The target, a Fido domain-containing protein from Synergistales, presents a chemically mixed site: aromatic rings on a loop, beside helices where nonpolar side chains alternate with charged ones. A binder has to cover the greasy surfaces while leaving each charge either water or a partner.

Target sequence: MPLPSIEWLCEDEIWEAISSLKEQYENDPICIINFNPIGYILKLEDISYFFEDNILLLASVIIRSIIQGHPLQDGNKRLGMFLGTYFLEKNGILITATDEAFFETAMEMACGNMRVEQLYCWLQTVCSTEE

Starting binder, a helical minibinder of 77 residues: MTDEELLEQVRAVRAGMKENKAREARARGEGEEEAVAERNDELAIAFLRVHGQLFDRYGPEEVADILIRELEAFLAQ

Co-folded model of the target and the binder:
Amino acid sequence: MPLPSIEWLCEDEIWEAISSLKEQYENDPICIINFNPIGYILKLEDISYFFEDNILLLASVIIRSIIQGHPLQDGNKRLGMFLGTYFLEKNGILITATDEAFFETAMEMACGNMRVEQLYCWLQTVCSTEE
Amino acid sequence: MTDEELLEQVRAVRAGMKENKAREARARGEGEEEAVAERNDELAIAFLRVHGQLFDRYGPEEVADILIRELEAFLAQ
Repeated sequence: MPLPSIEWLCEDEIWEAISSLKEQYENDPICIINFNPIGYILKLEDISYFFEDNILLLASVIIRSIIQGHPLQDGNKRLGMFLGTYFLEKNGILITATDEAFFETAMEMACGNMRVEQLYCWLQTVCSTEE
Repeated sequence: MTDEELLEQVRAVRAGMKENKAREARARGEGEEEAVAERNDELAIAFLRVHGQLFDRYGPEEVADILIRELEAFLAQ
């Protein structure tokens, strides 16, 4: 049972995000090669006790699962950034970092230079939690 | 780190979260509220470190099953 205060990502929203990336980046091979990271994101409600109302914690795991779990052939950094931003915004939180800073952070995670707890700490510095 | 040691850390984080939720319900004034918030951050970081090790070792689908099993065992007590 989900916590009442969390607006979870649903399956349709994830498929719509991937479709949107395919339309925007027509020449890139944006296609699913591994469903497991997407399946994990959809199971986060089932372990919601560990997240409580900590939206940044959830966003960290969502972004990490996409960028490092690699569900797409190409576009995983873009998908992780998009879904992370979308999830934060539907829960009343805005990222105030520039797109360039966020992309640099996503690259560091993709390269294995940033652990998920470091991403969480970074999000704390760039997100507005005045909701 | 062994699988049992990782599971012990999951259980410790879960117990800490339960304890800190009780502190939050009793918190009075800015000092106690700040202490609760600081502890929540410590628990979030501890959770993410254990989650990271489980994710690397087992992959995303099995991590969820492991955490669900531990949560169900905890709630059954």

All structures and outcomes here are a structural model's predictions, plausible but untested by experiment.

## Trial 1

Swapping F47L, R49I and D65L into the starting binder sharply decreases predicted affinity. Originally, binder Phe47 rests against target Phe50, Phe51 and Leu57, while binder Arg49 and Asp65 form salt bridges with target Glu117 and Lys43. The swaps remove the ring and both charges, but the variant cannot be placed reliably, so the cause stays open. The start remains the current lead.

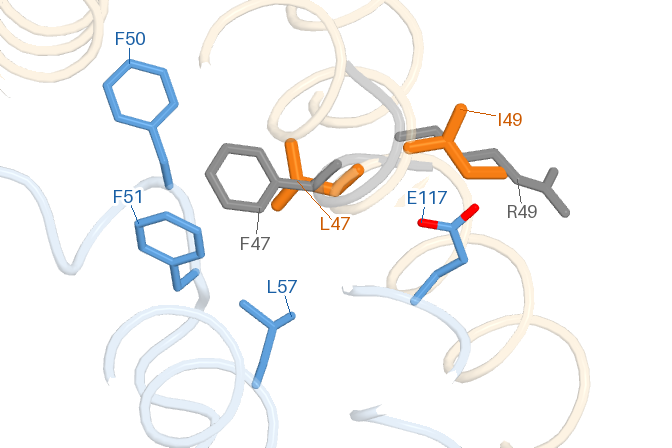
F47L and R49I near target Phe50, Phe51, Leu57 and Glu117, with old side chains gray, new ones orange and target residues blue. Here and below, any dashes link polar atoms that lie close in one sampled model; the text goes by what most predictions agree on, which may be fewer bonds.

## Trial 2

With D41K and L48R, the design is far less likely to bind, by the model. Binder Asp41 had hydrogen bonds to target Tyr120 and Gln124, and binder Leu48 nestled among target Leu57, Val116, Glu117 and Tyr120. Burying a charge in leucine's place is plausibly costly, though no dependable structure emerges to show it.

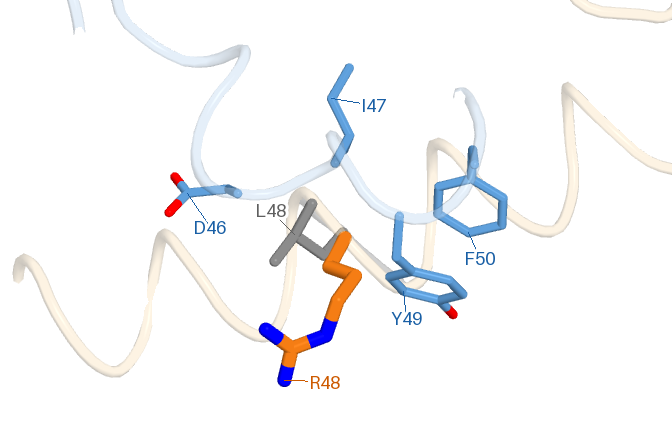
L48R, with the old binder overlaid on the new pose, and target Asp46, Ile47, Tyr49 and Phe50.

## Trial 3

E33I and V63T are expected to enhance affinity greatly. Binder position 33 makes no lasting target contact either way, and the more polar Thr63 gives up valine's packing against target Tyr40. Contacts appear elsewhere, including binder Phe55 with target Gln68, but do not readily explain so large a gain. Both swaps enter the current lead.

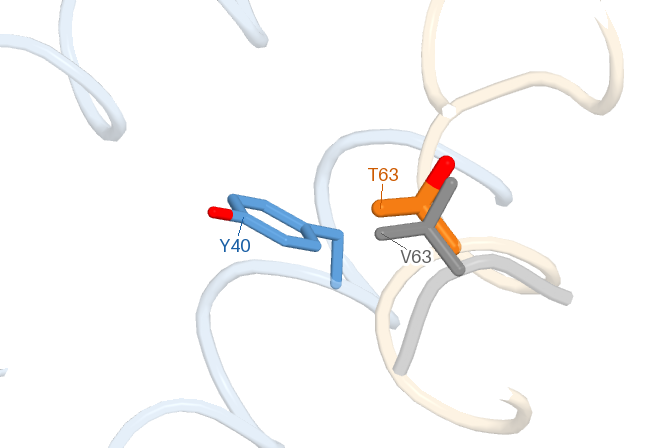
V63T beside target Tyr40.

## Trial 4

F47M with L71I is predicted to be very harmful. Binder position 47 still meets target Phe50 and Phe51, and binder position 71 still meets target Ile47, Tyr49 and Phe50. However, binder Met17 loses target Tyr49 and Phe50, suggesting that the new shapes disturb the fit around this loop. Neither swap is kept.

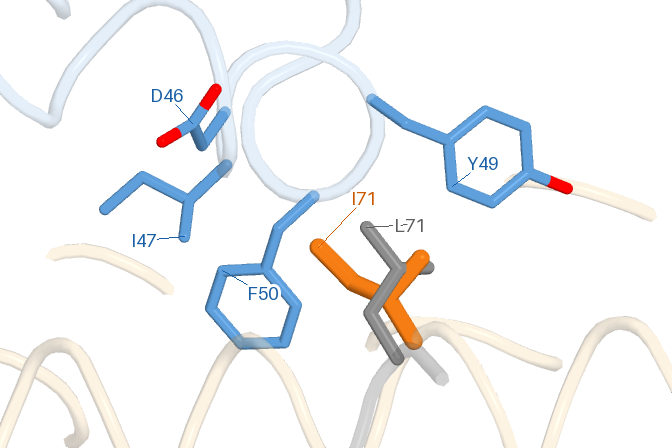
L71I with target Asp46, Ile47, Tyr49 and Phe50.

## Trial 5

H51Y, F55W and R57Q together decrease predicted affinity. On the binder's second helix, Tyr51 trades histidine's hydrogen bond with target Tyr40 for one with target Ser65. Binder Trp55 extends to target Pro37 and Tyr40, while binder position 57 stays unengaged. The broader reach of the larger rings may not repay the lost bond.

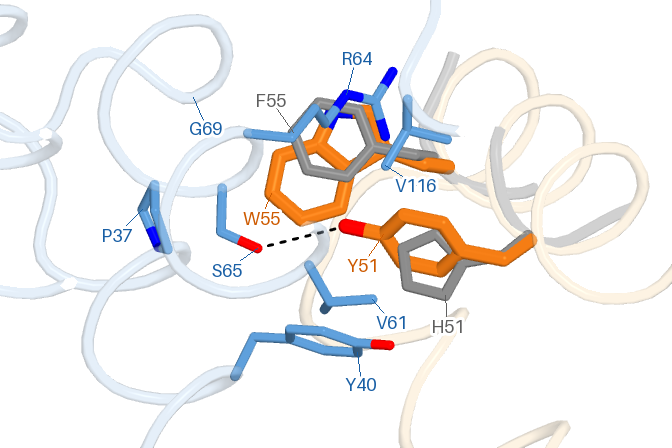
H51Y and F55W among target Pro37, Tyr40, Val61, Arg64 and Ser65.

## Trial 6

Pairing H51Y with D56Q is expected to reduce affinity severely. Binder Tyr51 again moves its hydrogen bond to target Ser65, and neutral Gln56 forfeits the binder's salt bridge to target Arg64. That arginine may need an acidic partner, though neither swap is tested alone.

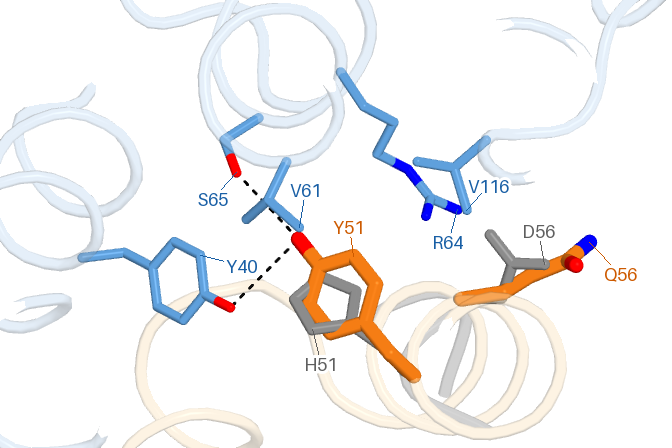
H51Y and D56Q with target Tyr40, Val61, Arg64, Ser65 and Val116.

## Trial 7

H51D and F74I increase predicted affinity. Binder Asp51 preserves the hydrogen bond to target Tyr40 and adds a salt bridge to target Arg64, giving up packing on target Val61. On the third helix, binder position 74 shifts from target Tyr49 to Phe50. One carboxylate satisfying both polar neighbors is an attractive explanation, but either swap could contribute. Both carry forward.

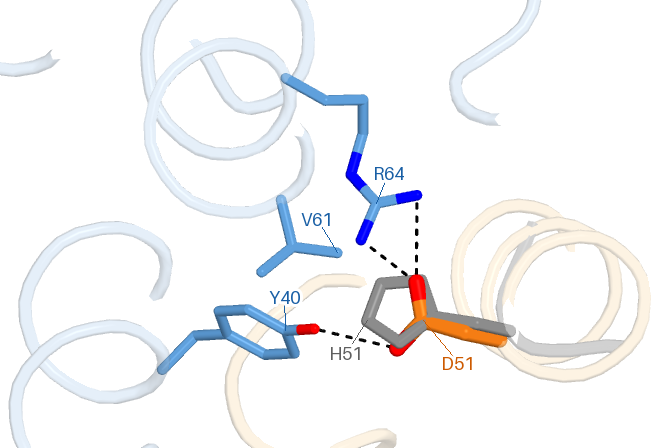
H51D with target Tyr40, Val61 and Arg64.

## Trial 8

D41Y and P60V make binding much less likely, by the model. Binder Tyr41 replaces hydrogen bonds to target Tyr120 and Gln124 with packing. Binder Val60 keeps proline's neighbors, target Asn36, Pro37 and Tyr40. The cost may lie in tyrosine's bulk, or in losing proline's rigidity near the start of the third helix.

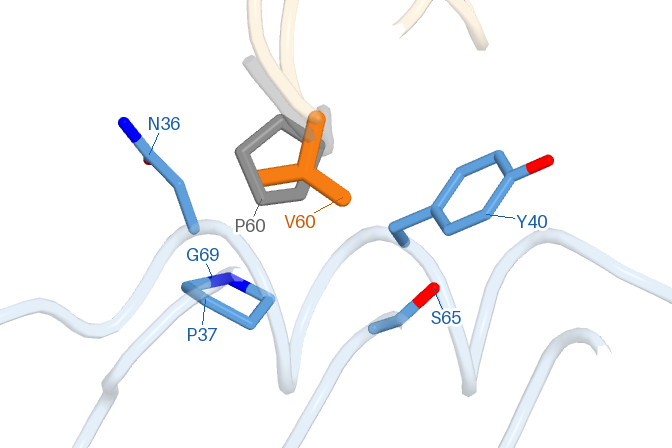
P60V with target Asn36, Pro37, Tyr40, Ser65 and Gly69.

## Trial 9

F55W plus E61V is predicted to be harmless, with no clear benefit. Binder Trp55 keeps target Arg64 and Ser65, exchanging target Gln68 for Tyr40 and Gly69. Binder Val61 loses the salt bridge to target Lys43, so either that bridge matters little or the larger ring compensates. The current lead stands.

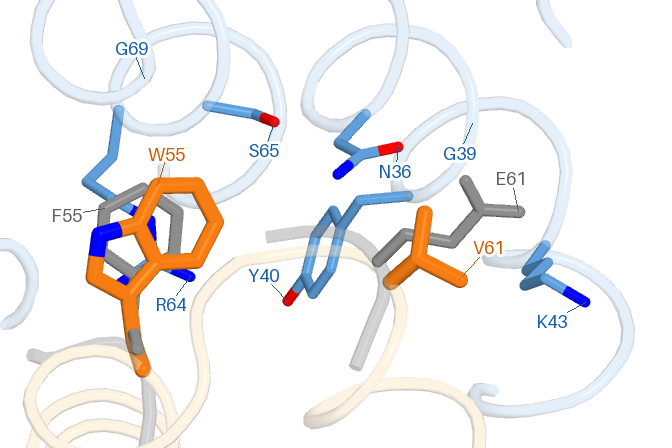
F55W and E61V with target Asn36, Tyr40, Lys43, Arg64 and Ser65.

## Trial 10

With D41Y and F55V, predicted affinity decreases steeply. Binder Tyr41 lies against target Tyr120 and Cys121 without aspartate's hydrogen bonds. Binder Val55 only grazes target Arg64, whereas phenylalanine covered target Arg64, Ser65 and Gln68. Valine is probably too short, although D41Y also features in the large drop of trial 8.

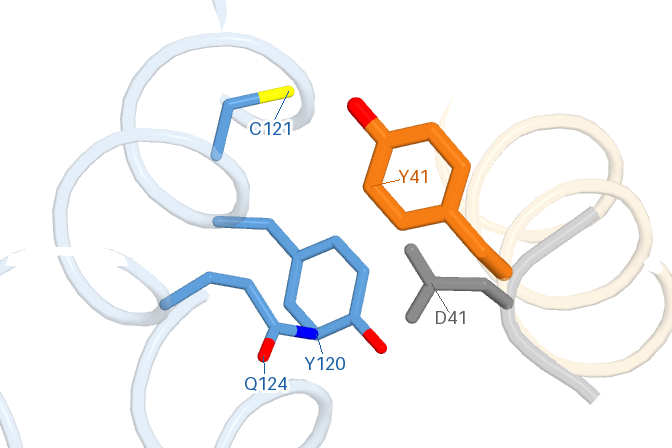
D41Y with target Tyr120, Cys121 and Gln124.

## Trial 11

K21R, E61D and T63L are expected to reduce affinity. Binder Arg21 gains salt bridges to target Glu52 and Asp53, while the binder's shorter Asp61 loses target Gly39 and Lys43. Binder Leu63 touches target Tyr40, as Thr63 does in the current lead. Binder Met17 also slips off target Phe50, and the new ion pairs apparently fail to offset these changes.

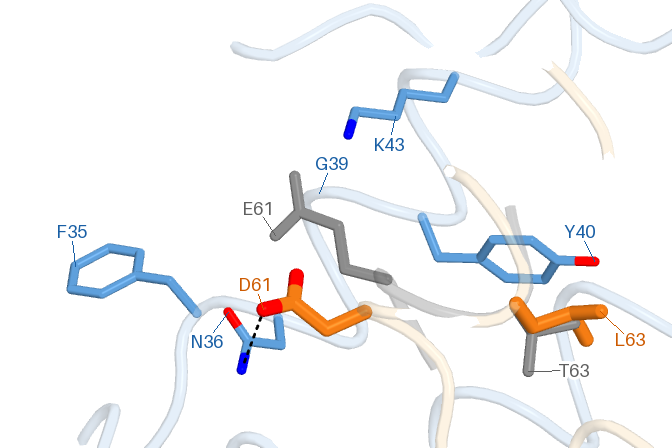
E61D and T63L with target Phe35, Asn36, Gly39, Tyr40 and Lys43.

## Trial 12

The combination of R14F, M17L and E70A is predicted to be helpful. Binder Phe14 gives up arginine's contacts with target Tyr49 but stays on Phe50. Binder Leu17 retains target Phe50 and Phe51, and binder position 70 has no regular partner before or after. Binder Lys18 and Lys21 now also lean on target Phe50, so better enclosure of that ring may explain the gain, which comes even as binder Asp41 loses its hydrogen bonds. This variant becomes the current lead.

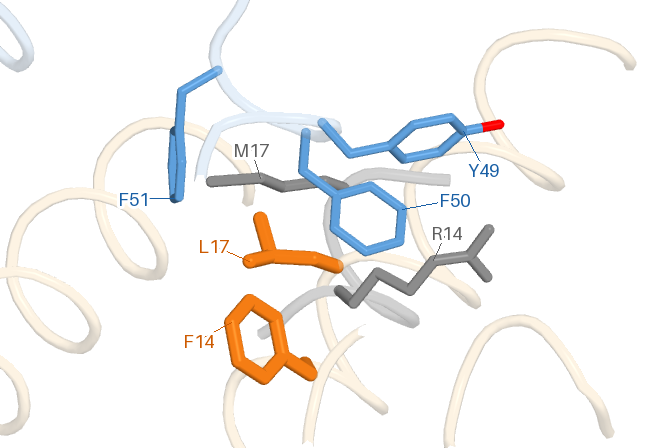
M17L and R14F with target Tyr49, Phe50 and Phe51.

## Trial 13

L43H and I68M leave the design far less likely to bind, by the model. In the current lead, Ile68 sits against target Asp46 and Ile47, while Leu43 makes no persistent target contact. A polar histidine might disrupt the binder's own packing, but the modelled complex is too uncertain to tell.

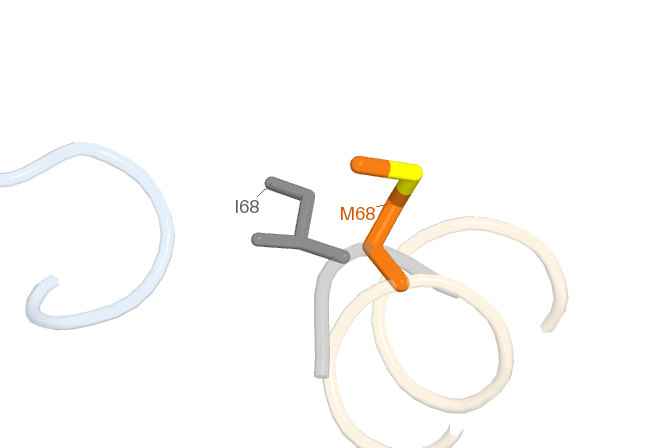
I68M, with the old binder overlaid on the new pose and no target residue near enough to draw.

## Trial 14

K21I and F47I bring a large decrease in predicted affinity. Binder Ile21 lets go of target Tyr49 and Phe50. Binder Ile47 still reaches target Phe51 and Leu57, but binder Leu17 and Lys18 come off target Phe50. The first helix seems to lose its hold on the aromatic loop, and the return of binder Asp41's hydrogen bonds does not rescue the design.

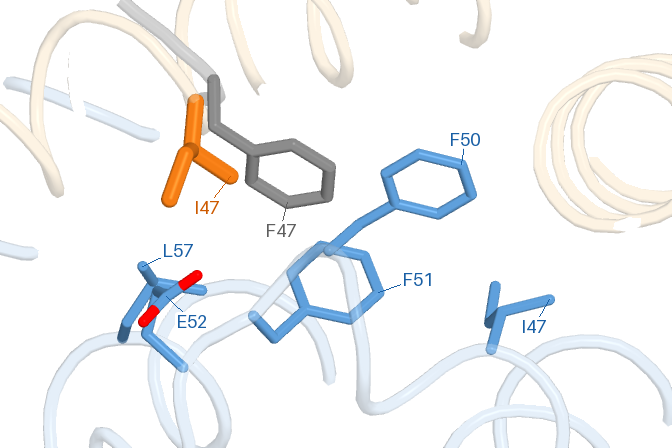
F47I with target Ile47, Phe50, Phe51, Glu52 and Leu57.

## Trial 15

F14W and K21W leave predicted affinity about unchanged. Binder Trp14 adds target Phe51 to its Phe50 contact, and binder Trp21 covers target Tyr49 and Phe50 as lysine did. Lysine's long hydrocarbon stem may already provide enough cover. Neither swap is adopted.

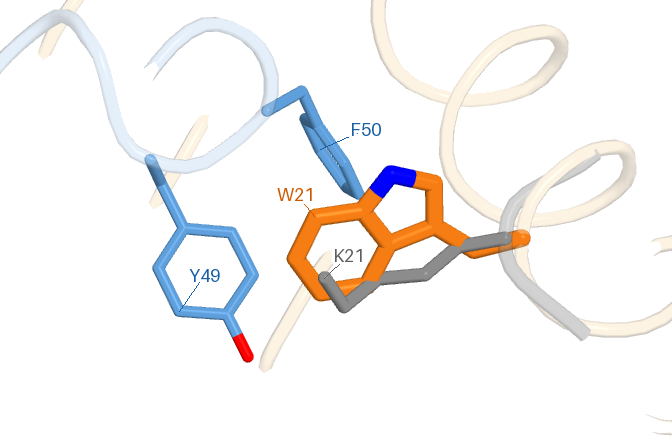
K21W beside target Tyr49 and Phe50.

## Trial 16

L17M and A44F are expected neither to enhance nor to reduce affinity appreciably. Binder Met17 touches target Phe50 and Phe51, like leucine. Binder Phe44 leaves alanine's partner, target Tyr120, for target Phe51, Asn54 and Leu57, while binder Phe14 and Lys21 lose target Phe50. Gains and losses may cancel, and the current lead stays.

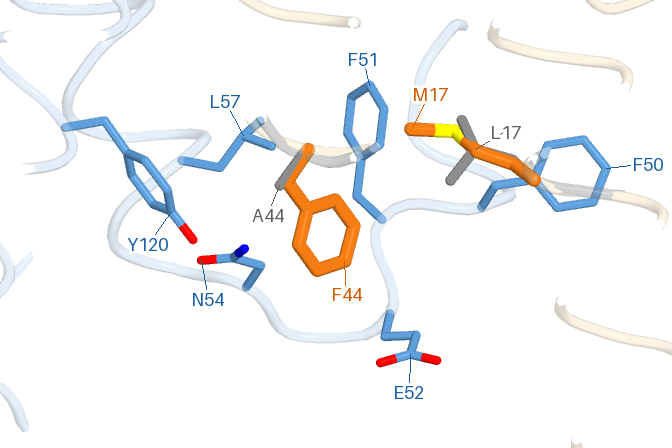
A44F and L17M with target Phe50, Phe51, Asn54, Leu57 and Tyr120.

## What the predictions favor

The best design is that of trial 12, carrying R14F, M17L, E33I, H51D, V63T, E70A and F74I. Its interface is modelled with confidence, and its predicted affinity is far above the start's.

Final sequence: MTDEELLEQVRAVFAGLKENKAREARARGEGEIEAVAERNDELAIAFLRVDGQLFDRYGPEETADILIRALEAILAQ

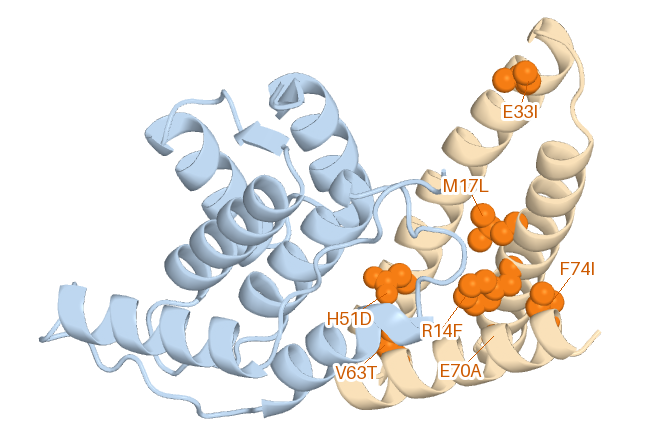
The final complex, with the target pale blue, the binder pale orange and side chains that differ from the start as orange spheres.

The predictions favor nonpolar cover for the target's Tyr49, Phe50 and Phe51 loop, supplied by binder Phe14, Leu17, Phe47, Leu71 and the stems of Lys18 and Lys21. Along the target's helices, they favor binder Leu48 between target Leu57 and Tyr120, a small acid at binder position 51 to pair with target Tyr40 and Arg64, and an aromatic ring at binder position 55. The binder's third helix adds Pro60 against target Pro37, Asp65 opposite target Lys43, and Ile68 on target Ile47.

Because swaps come in groups, the cautions are inferences. The predictions disfavor binders that replace Phe47 with a non-aromatic side chain, put a charge at 48, carry tyrosine at 41 or 51, or shrink 55. Extra aromatic bulk at binder positions 14, 21, 44 and 55 appears tolerated, but brings no predicted gain in the combinations tried.